The target is a DUF3263 domain-containing protein from Rhodococcus.

Target sequence: MTEKLGDALIDFALRWAPFGGPNDDDLLVEFGMTSRTYYNRLARALRVRPPAEVGEDIHRALLALCYRPHTTSYESEPSHMT

Starting nanobody, numbered sequentially along its chain: QVQLQESGGGLVQAGGSLRLSCAASGSISNILFMGWYRQAPGKEREFVATIYSNGLIIYADSVKGRFTISRDNAKNTVYLQMNSLKPEDTAVYYCAVGLTRTSRGDGIETYWGQGTQVTVSS

All structures and changes in binding here are computed predictions, and none has been confirmed by measurement.

True or false: with phenylalanine in place of the binder's Tyr52, the variant binds less well than the starting design.

Result: False; predicted binding is about the same. This CDR2 tyrosine packs against the target's Leu14 and Ile58 and hydrogen-bonds to the Leu14 backbone. Phenylalanine keeps the packing but loses the bond, suggesting that the ring matters more than its hydroxyl. The starting design remains the current lead.

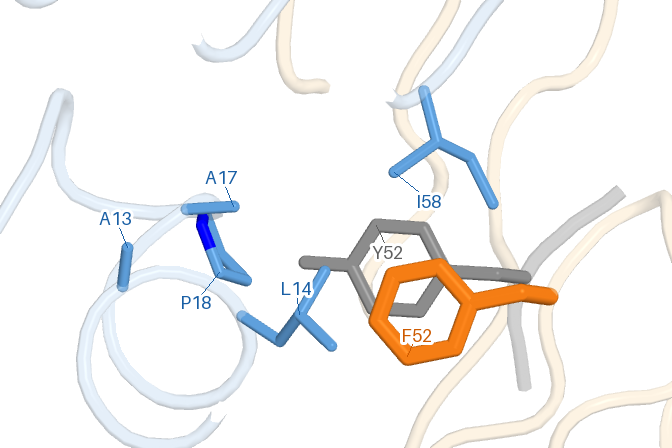
Phenylalanine (orange) in place of Tyr52 (gray), with target residues in blue, including Leu14 and Ile58. The close-ups each come from a single predicted structure, whose polar contacts are dashed; the text counts only contacts that most of the models share.

Are tryptophan in place of the binder's Phe33 and serine in place of its Ile57 harmful or helpful to the complex?

Result: Harmful, by prediction, and neither is kept. Phe33, in CDR1, rests on the target's Pro18, while Ile57, in CDR2, only grazes the target's Lys4. The variant yields no reliable binding arrangement. Tryptophan may be too bulky beside Pro18, but the two edits cannot be judged separately.

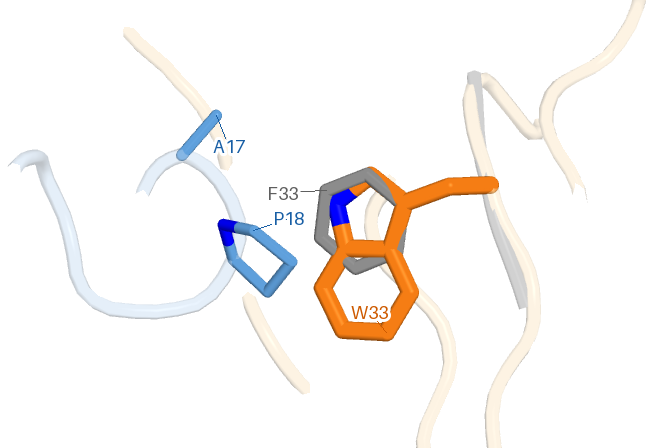
Tryptophan in place of Phe33, with the target's Ala17 and Pro18.

How is the favourability of binding affected by tyrosine in place of the binder's Asp106?

Result: It is essentially unaffected in the prediction, so Asp106 stays. Both residues lie against the target's Ala64 from CDR3. Trading a negative charge for an aromatic ring finds no new partner.

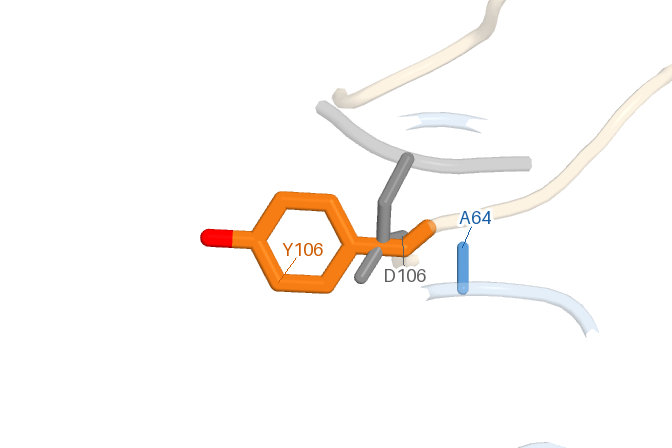
Tyrosine in place of Asp106, with the target's Ala64.

Had the binder carried phenylalanine in place of Tyr59, would it hold the target more firmly?

Result: No, about as firmly as before, by computation. Neither residue makes lasting contact with the target from this CDR2 position, so removing the hydroxyl probably changes little at the interface. Tyr59 stays.

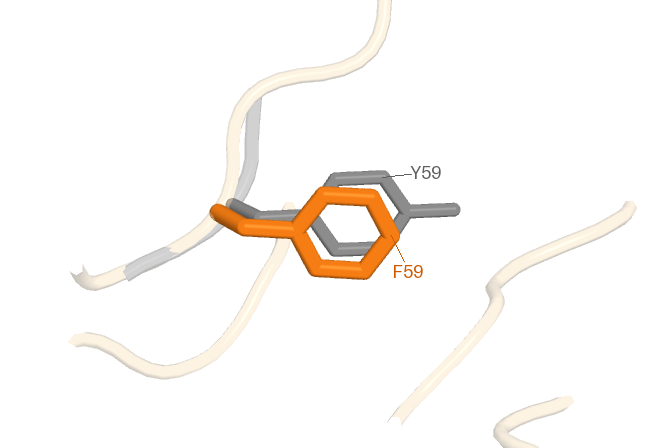
Phenylalanine in place of Tyr52's CDR2 companion Tyr59, with no target residue close enough to draw.

Can we order a binder with tryptophan in place of Tyr52 and leucine in place of Ile58 without worrying about losing binding?

Result: Yes, binding is predicted to improve, and this variant becomes the current lead. Tryptophan gives up the backbone hydrogen bond but still packs on the target's Leu14 and Ile58. The binder's new Leu58 touches the target's Leu14, as its isoleucine did. A broader ring and a differently branched neighbour may fit this hydrophobic patch better, though neither edit can take the credit alone.

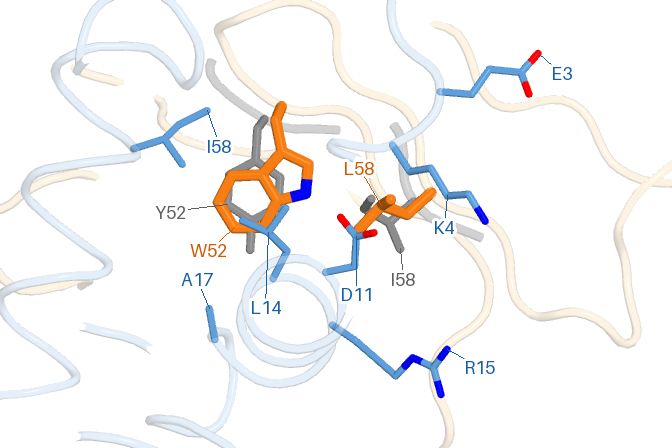
Tryptophan in place of Tyr52 and leucine in place of the binder's Ile58, with target residues including Leu14, Ala17 and Ile58.

Does glycine in place of the binder's Asp106 enhance binding?

Result: No, predicted binding is unaltered, and the edit is not kept. Without a side chain, the position hardly reaches the target's Ala64. Since tyrosine is also neutral here, that contact seems to contribute little.

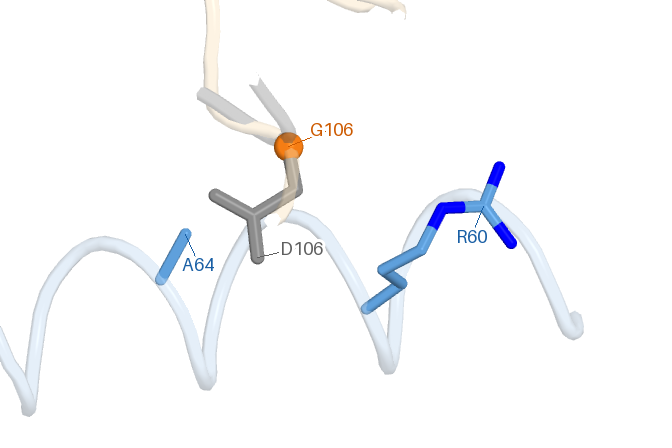
Glycine in place of Asp106, with the target's Arg60 and Ala64.

True or false: with isoleucine in place of the binder's Thr100, the variant no longer binds as well as the current lead.

Result: False; it is expected to bind about as well, and Thr100 stays. This CDR3 threonine just brushes the target's Asp57, whereas isoleucine packs against it. A hydrocarbon side chain may have little to gain from a charged partner.

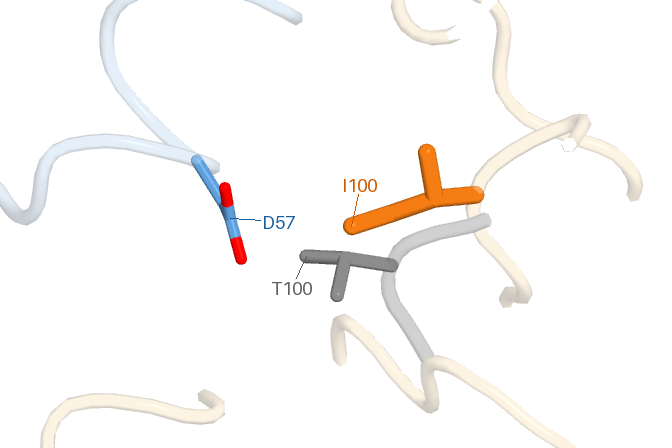
Isoleucine in place of Thr100, with the target's Asp57.

Is leucine in place of the binder's Phe33 harmful or helpful to the complex?

Result: Helpful, in the prediction, and the edit joins the current lead. Leucine still sits on the target's Pro18, and the binder's framework residues Tyr37 and Phe47 now also pack on the target's Trp16. The smaller side chain may let the framework settle closer, which would fit the earlier poor showing of the variant containing tryptophan here.

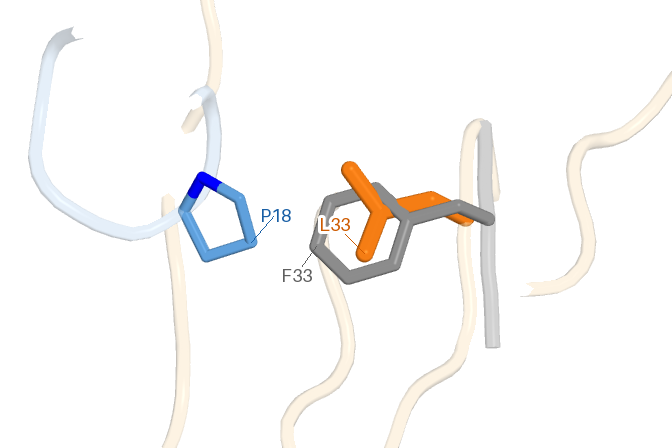
Leucine in place of Phe33, with the target's Pro18.

What happens to the favourability of binding with phenylalanine in place of the binder's Ile108?

Result: The computed favourability holds steady, so Ile108 stays. From CDR3, isoleucine packs on the target's Ala61, and phenylalanine extends that contact to Ala17 and Pro18. There is apparently room for a ring, but touching more residues brings no evident advantage.

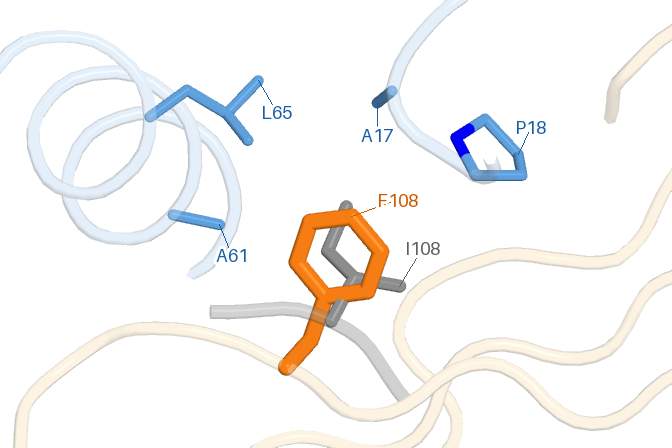
Phenylalanine in place of Ile108, with the target's Ala17, Pro18, Ala61 and Leu65.

Had the binder carried threonine in place of Leu32 and phenylalanine in place of Ile57, would its grip be firmer?

Result: No, it is predicted to be weaker, and both edits are dropped. Leu32, in CDR1, packs on the target's Asp57. Threonine instead hydrogen-bonds to that aspartate, as the binder's Ser53 now does too, and touches the target's Ile58. Phe57 reaches the target's Met1 and forms a backbone-to-backbone hydrogen bond with its Glu3. However, the binder's Tyr37 and Phe47 lose the target's Trp16, which may outweigh these gains. Either edit could be responsible.

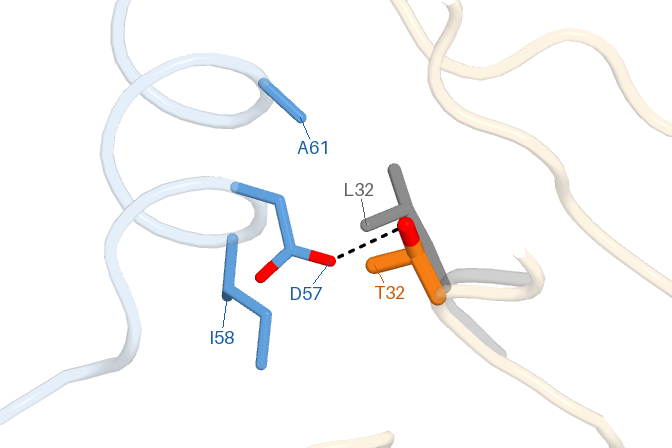
Threonine in place of Leu32, with the target's Asp57, Ile58 and Ala61.

Can we order glutamine in place of the binder's Leu32 and count on retaining binding?

Result: No, predicted binding drops sharply, so Leu32 stays. Glutamine both packs on and hydrogen-bonds to the target's Asp57. The binder shifts, and its Asp106 gains a salt bridge with the target's Arg60, but the framework again loses the target's Trp16. Both polar replacements at position 32 accompany that loss, suggesting that leucine helps seat the binder.

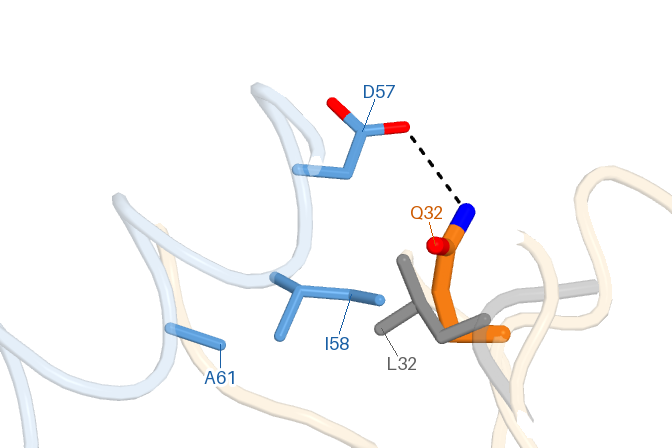
Glutamine in place of Leu32, with the target's Asp57, Ile58 and Ala61.

Does the variant with glycine in place of the binder's Asn54 bind more strongly?

Result: Yes, predicted binding is enhanced, and this becomes the current lead. The asparagine, in CDR2, hydrogen-bonds to the backbone of the target's Val54 and packs on its Ile58, while glycine makes no persistent contact. The contacts do not explain the gain. Glycine can adopt backbone angles that other residues find costly, so it may relax the loop.

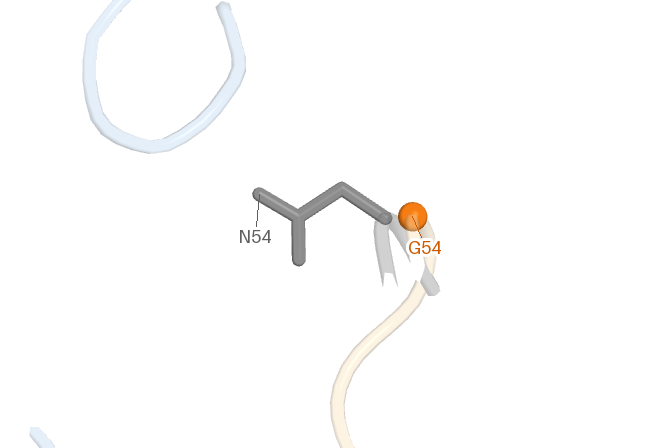
Glycine in place of Asn54, with the old binder laid onto the new pose and no target residue close enough to draw.

True or false: with tyrosine in place of the binder's Ser53, the variant binds less well than the current lead.

Result: True, according to the prediction, and Ser53 stays. Both residues only skim the target's Ile58, so the contacts offer no explanation. The large ring might disturb CDR2 without gaining useful packing.

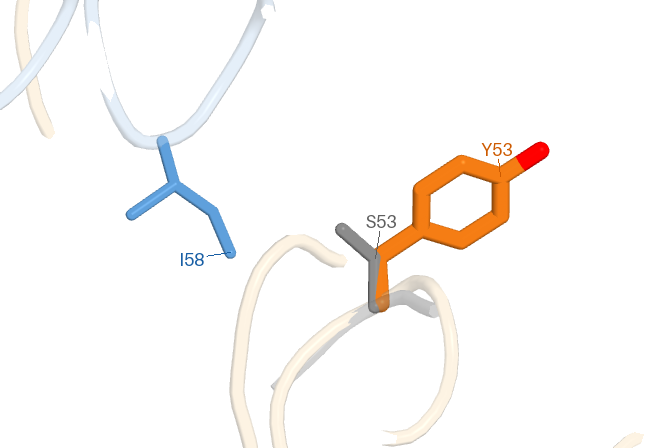
Tyrosine in place of Ser53, with the target's Ile58.

Would arginine in place of the binder's Thr110 harm or help the complex?

Result: It is predicted to do severe harm, and is not kept. Thr110, in CDR3, both packs on the target's Pro18 and hydrogen-bonds to its backbone. With arginine, no dependable arrangement of the complex emerges. A long, charged side chain probably cannot fit where the compact threonine meets this target loop.

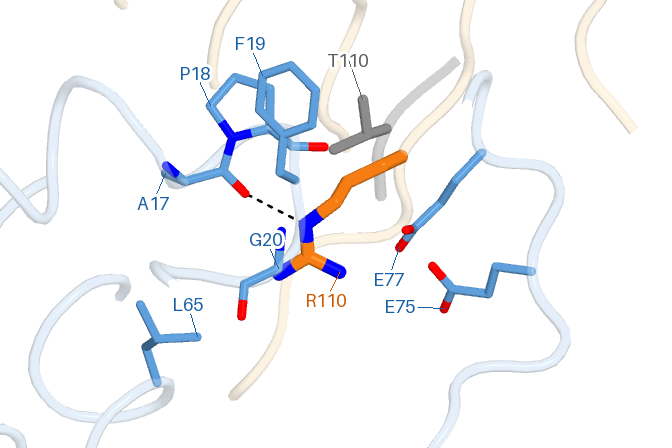
Arginine in place of Thr110, with target residues including Ala17, Pro18, Phe19 and Gly20.

How does the favourability of binding respond to valine in place of the binder's Ala96 and asparagine in place of its Thr110?

Result: It goes down in the prediction, and neither edit is kept. Valine turns alanine's glancing contact with the target's Pro18 into packing. Asparagine keeps threonine's contacts and adds a hydrogen bond to the backbone of the target's Ala17. Yet the binder moves: its Tyr37 and Phe47 leave the target's Trp16, and its Leu56 leaves the target's Leu14. Extra bulk around Pro18, from either edit or both, may push it out of position.

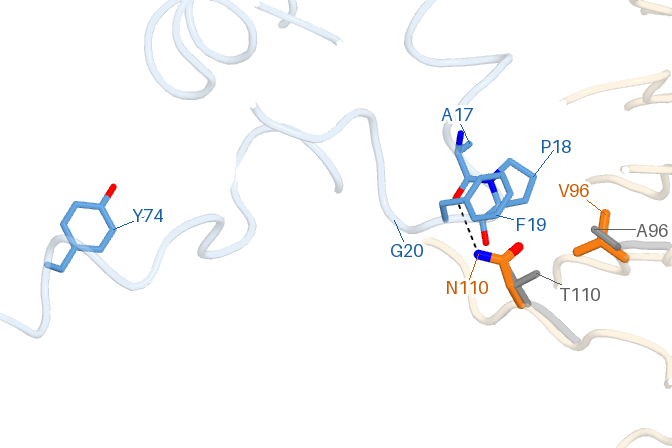
Asparagine in place of Thr110 and valine in place of Ala96, with target residues including Ala17, Pro18 and Phe19.

Had the binder carried tyrosine in place of Trp52 and proline in place of Thr110, would it hold on more firmly?

Result: No, less firmly, by computation, so the current lead stands. Tyrosine restores the hydrogen bond to the target's Leu14 backbone but loses the packing that tryptophan now makes on the target's Ala17. Proline still touches the target's Pro18 but has no donor for a hydrogen bond to its backbone. The binder's Leu58 gains contact with the target's Asp11, apparently too little to compensate. The cost cannot be assigned to one edit.

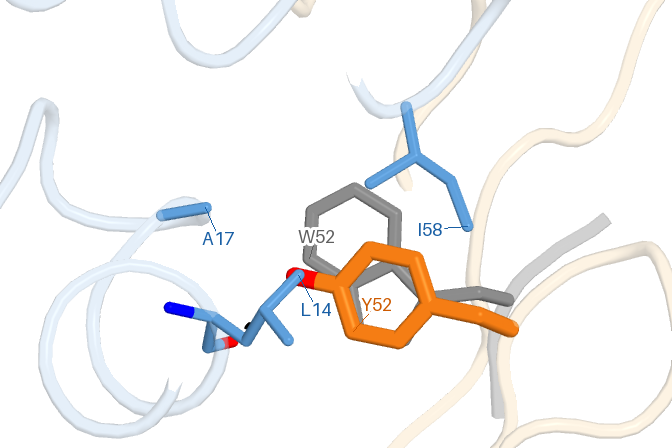
Tyrosine in place of Trp52, with the target's Leu14, Ala17 and Ile58.

The best design overall carries leucine in place of Phe33, tryptophan in place of Tyr52, glycine in place of Asn54 and leucine in place of Ile58. It is predicted to bind far better than the starting design, with moderate confidence in the modelled interface.

Final sequence: QVQLQESGGGLVQAGGSLRLSCAASGSISNILLMGWYRQAPGKEREFVATIWSGGLILYADSVKGRFTISRDNAKNTVYLQMNSLKPEDTAVYYCAVGLTRTSRGDGIETYWGQGTQVTVSS

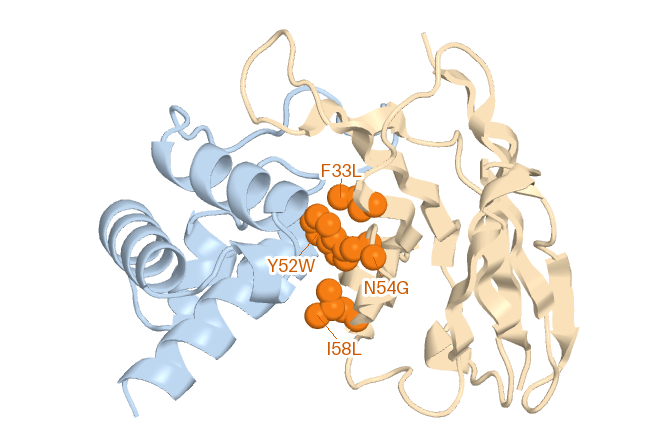
The final complex, with the target in pale blue, the binder in pale orange and side chains that differ from the start as orange spheres.

What, then, does this target want from a binder? The predictions favor hydrophobic cover for its helical Leu14, Trp16 and Ile58 and its loop residues Pro18 and Phe19. On the binder, Trp52, Leu56 and Leu58 gather around the target's Leu14, while Leu32 lies against the target's Asp57 and Ile58. The framework's Tyr37, Arg45, Phe47 and Trp112 together cover the target's stretch from Arg15 to Phe19.

Beside the target's Pro18, the predictions favor modest side chains: leucine at binder position 33, and at 110 a threonine that can both pack and hydrogen-bond. In CDR2 they favor serine over tyrosine at 53, and glycine at 54. Binder positions 59, 100, 106 and 108 tolerate the edits tried, even though Asp106 forms a salt bridge with the target's Arg60 in the final model.

The predictions argue against polar residues at binder position 32, against crowding the target's Pro18, and against gaining hydrogen bonds at the price of the framework's packing on the target's Trp16.